The target is a tRNA adenosine deaminase from Actinomycetota: MSTNEVLESPVDFAFAAWHEDGRWVVNPLPLDLADDIDALIKELQHEAQNGGAICLMSINDECFIAIRVLGEDVRILVSDVVMATEWPIAAEALDRLGFPMPDADDDDQLAGDAGIFSDLGFSAMEMAALCDDMELFPDEQLEAIAHRLGFGTEFENFLDFSSR

The starting design is a 64-residue minibinder: PPRYGIAIRPTRANPENDVRHDVTFRGVPFVVYAEKLTRTEAALVAFLIKRSLRRLHRELEAAR

This is the structural model for those sequences.
Amino acid sequence: MSTNEVLESPVDFAFAAWHEDGRWVVNPLPLDLADDIDALIKELQHEAQNGGAICLMSINDECFIAIRVLGEDVRILVSDVVMATEWPIAAEALDRLGFPMPDADDDDQLAGDAGIFSDLGFSAMEMAALCDDMELFPDEQLEAIAHRLGFGTEFENFLDFSSR
Amino acid sequence: PPRYGIAIRPTRANPENDVRHDVTFRGVPFVVYAEKLTRTEAALVAFLIKRSLRRLHRELEAAR
């Protein structure tokens, strides 16, 4: 039981992104770190000493979670709150947001800061529309975010290189 | 539209490099023998397979 639990993480992939010397850097995050949102936030704060850092993760091909640290500020967005009824990492994110646990048959909706990237050119309205698009999978939603923020190429390289 | 469920789990280790991995795709189990994957690698491989199947599914739907 416990051995299988280590490999049954619902996280498909996770990475950190930050600006360094006028360029985006995208680094994969090991899933061990993604199991603990508090530890993940501390790691992002460490990487972000020069201007903030972003974590994007895809959860079981069903939703994404975005975390952004700017100094002491921590912003969190969960793309679909109903997935918290299925996945503990999404439930942990809702708990940090103070968002009440939904019923499993509630309508899909985002929780947290829809304006998480608005100063970077992805408005809250665009984010809400992105999260509400039930034809998109989380990696496609994250790709749209990555391209708008300027690290779309780095995101695609991360996914291609990950198969090694 | 269907979602492809893929999971990769080592169920037995052996003293050699190859490990049995149980793979579930659309509720159908498969067995793959390969070197042991880290947790991160297993998740990424499963993700890449799912993405490839999604692209294929969309191509087949567009051809109807």
């Amino acid at each position: 039981m416990s051995t299988n639990e280590v490999l049954e993480s619902p996280v498909d992939f996770a990475f950190a992104a930050w600006h360094e010397d006028g360029r985006w850097v995208v680094n994969p995050l090991p899933l061990d770190l993604a199991d603990d949102i508090d530890a993940l936030i501390k790691e992002l704060q460490h990487e972000a000493q020069n201007g903030g850092a972003i974590c994007l993760m895809s959860i079981n091909d069903e939703c994404f979670i975005a975390i952004r640290v700017l100094g002491e500020d921590v912003r969190i967005l969960v793309s679909d709150v109903v997935m918290a009824t299925e996945w503990p990492i999404a439930a942990e994110a809702l708990d940090r947001l103070g968002f009440p646990m939904p019923d499993a048959d509630d309508d899909d909706q985002l929780a947290g800061d829809a304006g998480i990237f608005s100063d970077l050119g992805f408005s809250a309205m665009e984010m809400a529309a992105l999260c509400d698009d039930m034809e998109l999978f989380p990696d496609e939603q994250l790709e749209a975010i990555a391209h708008r923020l300027g690290f779309g190429t780095e995101f695609e390289n991360f996914l291609d290189f990950s198969s090694r | 539209p269907p979602r492809y469920g893929i999971a990769i789990r080592p169920t037995r280790a052996n003293p050699e490099n190859d490990v049995r991995h149980d793979v579930t795709f659309r509720g159908v189990p498969f067995v793959v023998y390969a070197e042991k994957l880290t947790r991160t690698e297993a998740a990424l491989v499963a993700f890449l397979i799912k993405r490839s199947l999604r692209r294929l599914h969309r191509e087949l739907e567009a051809a109807r």

The site spans the target's N-terminal stretch, a strand bearing D12 and F13, residues L29 to D32, the loop at D61, and the segments from M134 to E140 and F158 to F161. It mixes acidic and hydrophobic side chains. Effects on binding are estimated from modeled structures and have not been tested by experiment. Each mutant is compared with the parent sequence, the best design so far. At first this is the starting design, which has no reliable placement on the target.

Does the T40->W/E41->M mutant show enhanced affinity over the parent sequence? No, predicted affinity is diminished. Both helix positions become larger or more hydrophobic, but the binder still finds no settled position, so no contact explains the loss.

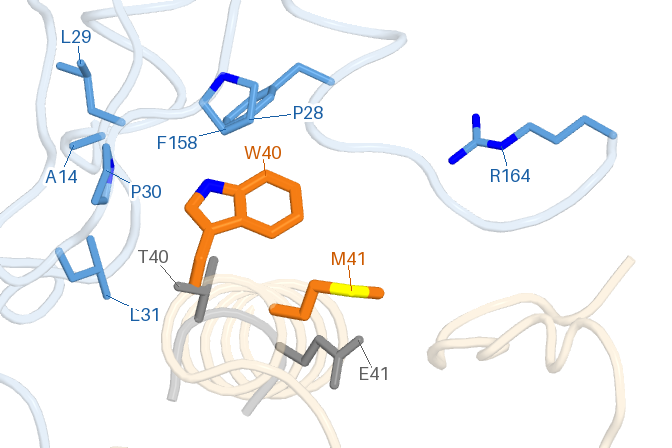
T40->W/E41->M near target P30, L31 and F158, with old side chains gray, new ones orange and target residues blue. Dashes in these pictures mark polar contacts in a single prediction; the discussion ignores those that don't recur across predictions.

Does T40->W/R54->K help, hurt or make no difference? It hurts, by prediction. Lysine keeps the helix's positive charge at 54 but offers fewer hydrogen bonds than arginine. With placement uncertain, neither mutation can be singled out.

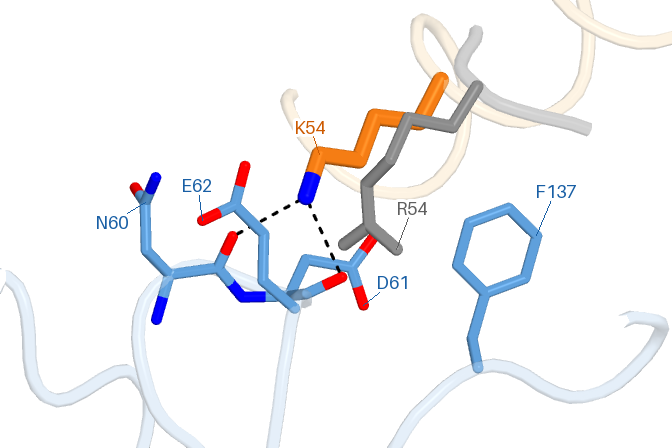
R54->K near target D61, E62 and F137, with the old binder overlaid on the new pose.

Is T40->M/R54->Y a weaker or stronger partner for the target? Weaker, the model suggests. The helix trades a small polar residue and a positive charge for bulky neutral groups, and docking remains unresolved.

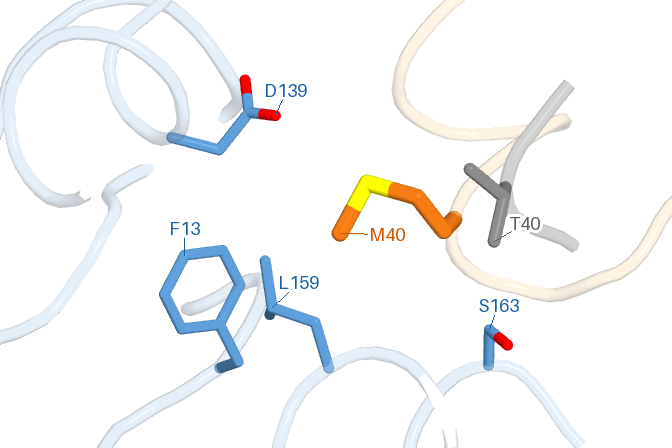
T40->M near target F13, D139 and L159, with the old binder overlaid on the new pose.

Does L44->T/R54->W strengthen the binder's hold? No, predicted binding gets weaker. Threonine offers less hydrophobic surface and suits a helix less well, while tryptophan removes a charge. There are no dependable contacts to compare.

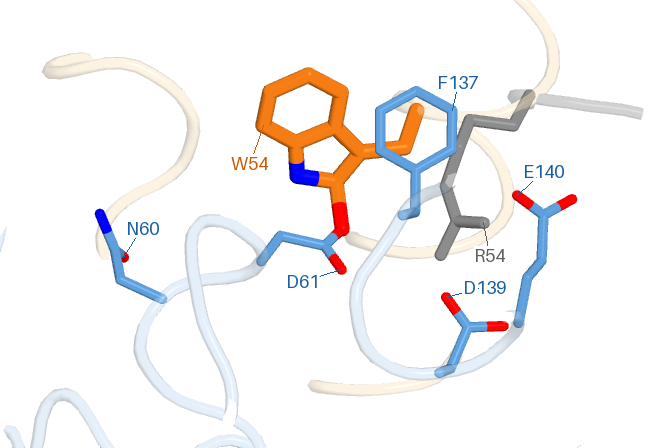
R54->W near target D61, F137, D139 and E140.

Is affinity enhanced by P10->L/R51->H? No, it is computed to fall. Leucine frees the binder's first strand from proline's constraint, and histidine leaves helix position 51 mostly uncharged. The binding mode stays undefined.

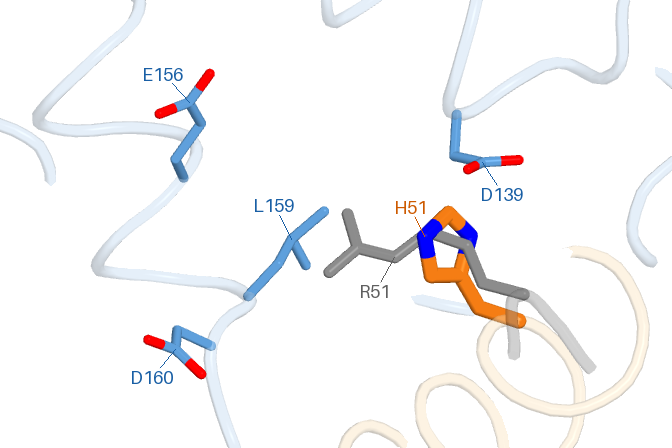
R51->H near target D139, E156, L159 and D160.

How would you rate L44->M/K50->V: helpful, harmful or neutral? Harmful, in the model. The helix gains a flexible methionine and loses a positive charge, which may matter against an acidic target, though the uncertain placement leaves that open.

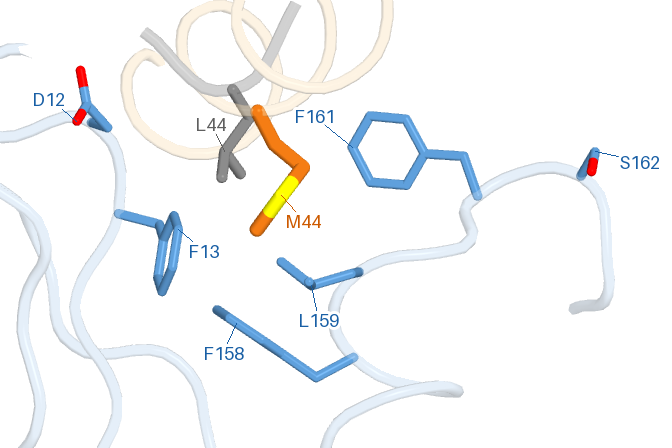
L44->M near target F13, F158, L159 and F161.

Does R39->Y/R54->L make a weaker or stronger partner? A weaker one is predicted. Both helix arginines become neutral and the binder again fails to settle. Every replacement of R54 so far has fared worse, although always alongside another mutation.

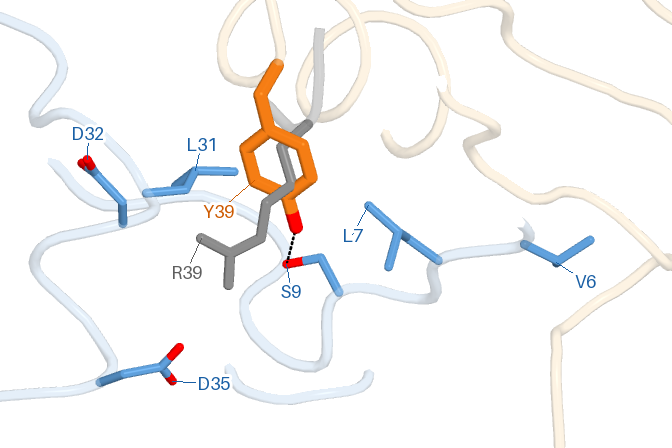
R39->Y near target L7, L31 and D32.

Does L44->I/R54->E tighten the hold on the target? No, the modeled hold loosens. Isoleucine branches close to the helix backbone, and glutamate reverses the charge at 54. Repulsion from the acidic target is plausible, but no trustworthy structure shows it.

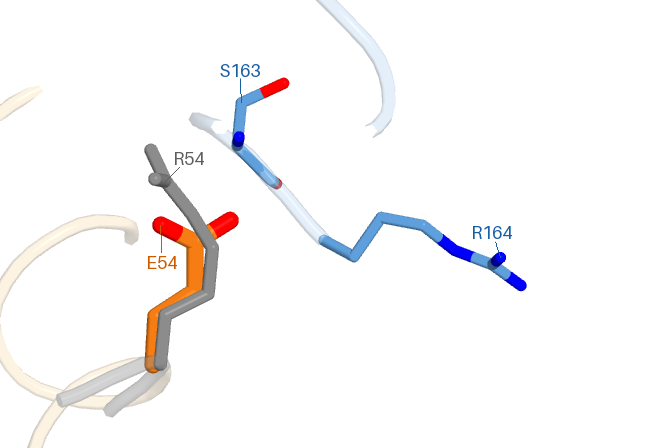
R54->E near target S163 and R164, with the old binder overlaid on the new pose.

Does P10->S/K50->R show enhanced affinity? Yes, predicted affinity is greatly enhanced, and the binder now has a well-defined position. In its first strand, S10 lies against target L7, and their backbones hydrogen-bond. On the helix, R50 forms a salt bridge with target D12.

Serine restores the backbone NH that proline lacks, but leucine did so too in a mutant that fared worse, so removing proline is no guarantee. Arginine's broad charged tip suits a carboxylate. Either mutation or both could be responsible, and this mutant becomes the parent sequence.

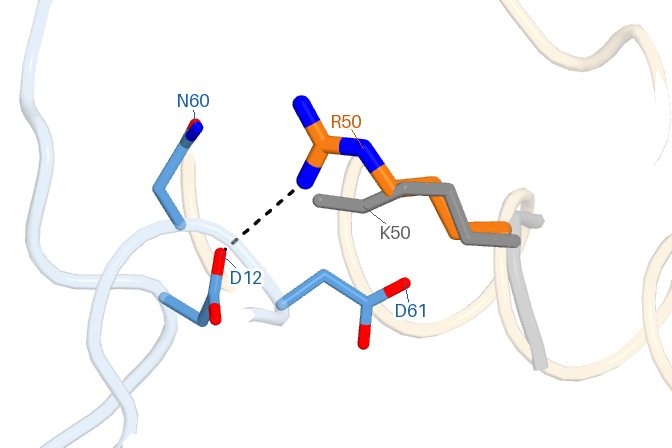
K50->R near target D12, N60 and D61.

Does E41->V/F47->W help, hurt or change nothing? It is predicted to hurt badly. In the parent's helix, E41 rests against target F161, and F47 nestles among target D12, F13, D139 and L159. The mutant loses its defined placement. Tryptophan may be too large for that space, though valine's poor fit to helices could also contribute.

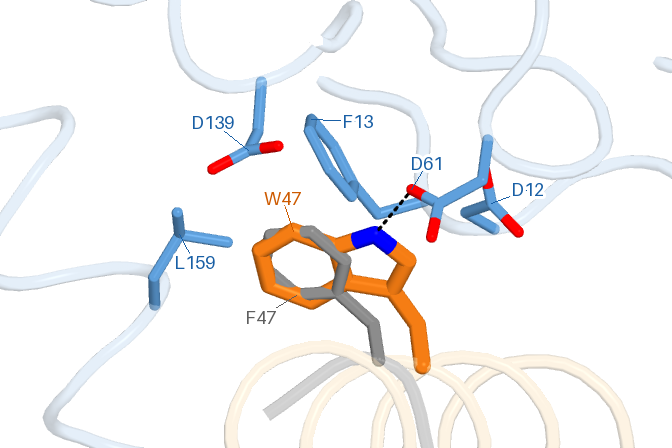
F47->W near target D12, F13, D139 and L159.

Is S10->Q/L48->M a weaker or stronger partner? Weaker, it appears from the model. Strand residue Q10 only grazes target T3, N4, E5 and L7, without serine's backbone bond to L7. On the helix, L48 brushes target L159 and F161, whereas M48 brushes only L159.

The binder shifts, gaining salt bridges from R50 to target D61 and from R51 to target D139, but losing the backbone bond from R12 to target E5 and the contact of Y4 with target F137. The new charge pairs seem not to repay the disturbed strand pairing.

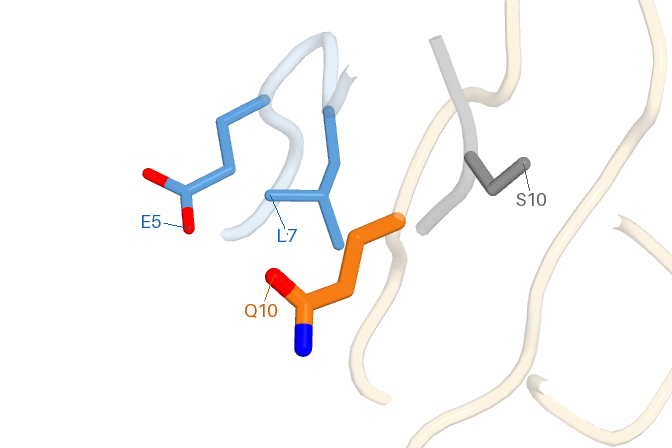
S10->Q near target E5 and L7, with the old binder overlaid on the new pose.

Does R9->D/A13->R strengthen binding? Yes, predicted binding strengthens. Both lie in the first strand. R9 only skims target V6, and D9 makes no lasting contact. A13 grazes target T3 and N4, whereas R13 lies along target L7 and engages target E5 through both a backbone hydrogen bond and a salt bridge.

The backbone bond to target L7 passes from binder S10 to T11, and binder R3 bonds to the backbone of target M134 instead of D61. Arginine's long chain and charged tip plausibly suit L7 and E5, though D9 may also aid the rearrangement. Both mutations join the parent sequence.

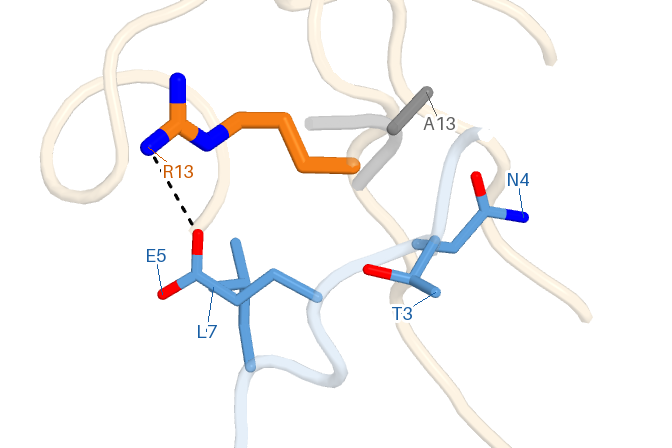
A13->R near target T3, N4, E5 and L7.

Is affinity enhanced in R13->I/P15->Q? No, predicted affinity is sharply diminished. Isoleucine cannot make the salt bridge to target E5, and the binder's loop loses the proline that rests on target S2. The binder no longer docks reliably. This fits an anchoring role for R13, although the loop change may share the blame.

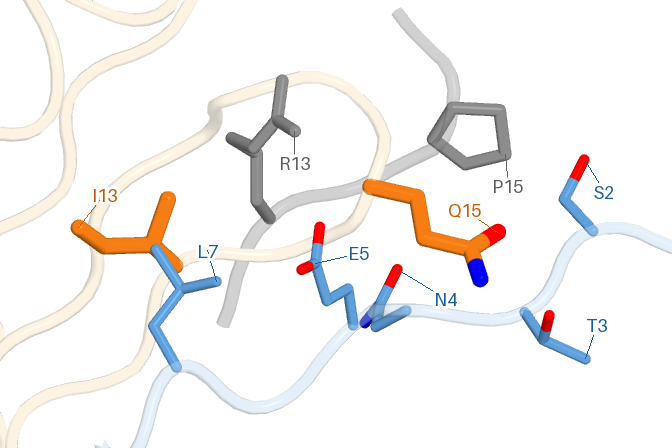
R13->I/P15->Q near target S2, E5 and L7, with the mutant overlaid on the parent's pose.

Is H21->F/L44->F helpful, harmful or neutral? Helpful, by prediction. Position 21, in the binder's second strand, makes no steady target contact before or after. On the helix, L44 only brushes target D12, F13, F158, L159 and F161, while F44 sits firmly against the hydrophobic members of that group. Binder L37 and E41 lose contact with F161.

The aromatic ring probably fills a patch that leucine scarcely reaches, though an indirect effect of F21 cannot be excluded. Both mutations are carried forward.

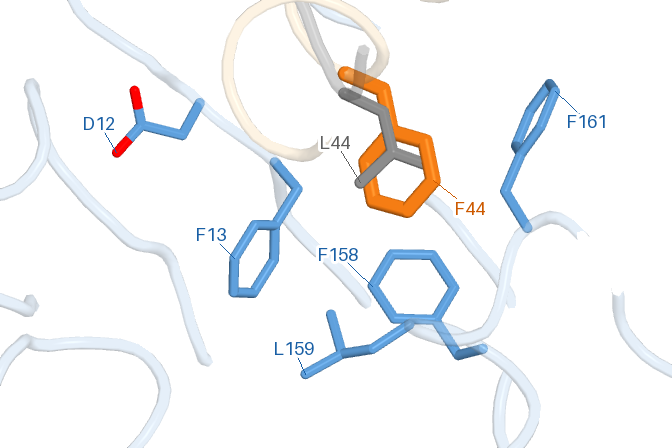
L44->F near target F13, F158, L159 and F161.

Does A42->G/F47->L give a weaker or stronger partner? A much weaker one, the model indicates. Glycine gives up alanine's light touch on target L7 and may loosen the helix. L47 keeps target F13 but loses D12, D139 and L159. The strand also slips: binder T11 loses its backbone bond to target L7, and S10 pairs with target E8. Leucine seems too small here, though its effect cannot be separated from glycine's.

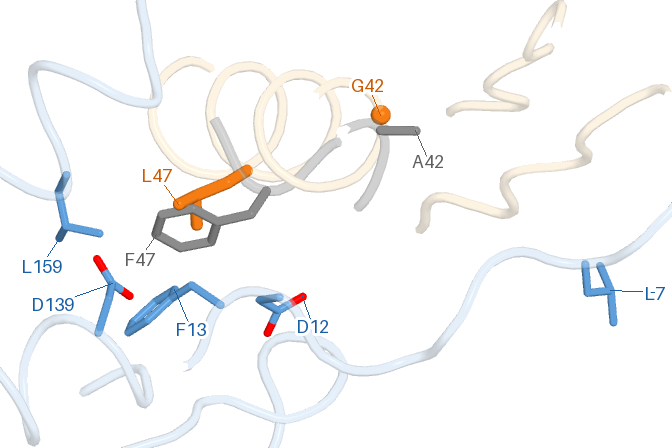
A42->G/F47->L near target L7, F13, D139 and L159.

Does R12->L/R58->P strengthen the binder's grip? No, predicted binding gets far weaker. In the strand, R12 rests on target V6, whereas L12 makes a backbone bond to target E5. Proline at 58 removes the salt bridge to target E140 and probably distorts the helix. The binder shifts, the backbone bond to target L7 returns from T11 to S10, and R3 releases target M134. Changes at both ends of the interface may contribute.

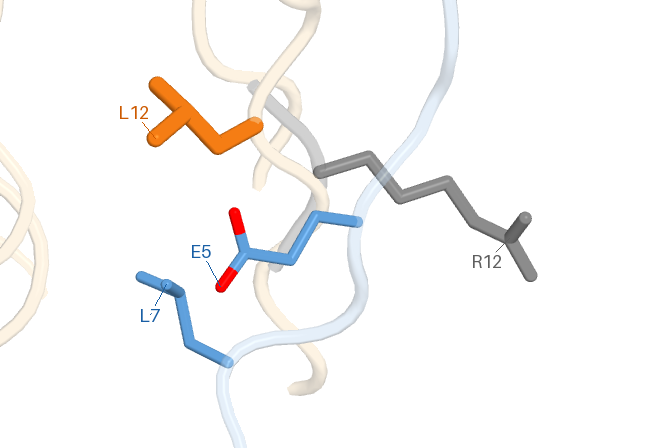
R12->L near target E5 and L7, with the old binder overlaid on the new pose.

The best design carries R9->D/P10->S/A13->R/H21->F/L44->F/K50->R. It has a confidently modeled interface and is predicted to bind far better than the start.

Its sequence is: PPRYGIAIDSTRRNPENDVRFDVTFRGVPFVVYAEKLTRTEAAFVAFLIRRSLRRLHRELEAAR

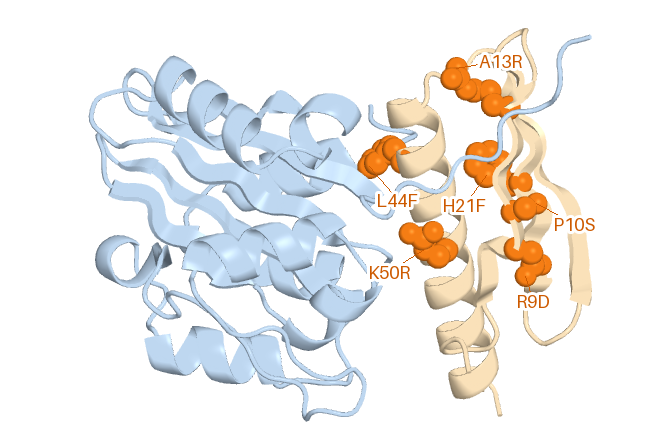
The final complex, with the target pale blue, the binder pale orange and side chains that differ from the start as orange spheres.

What does this target want from a binder? The predictions favor a strand that pairs with its N-terminal stretch, with binder T11 bonded to the backbone of target L7, R12 against V6, and R13 gripping E5. They favor phenylalanines at binder 44 and 47, supported by L48, covering target F13, F158, L159 and F161. Small T40 and A43 sit against target L31, while binder R3 and Y4 meet target F137.

Around this core, they favor arginines facing the target's acids: binder R39 with D32, R50 with D12 and D61, R54 with D61, D139 and E140, and R58 with E140. Because mutations come in pairs, the cautions are inferences, but the predictions argue against removing these arginines, making position 47 larger or smaller, putting glycine or proline in the helix, and loosening the strand pairing.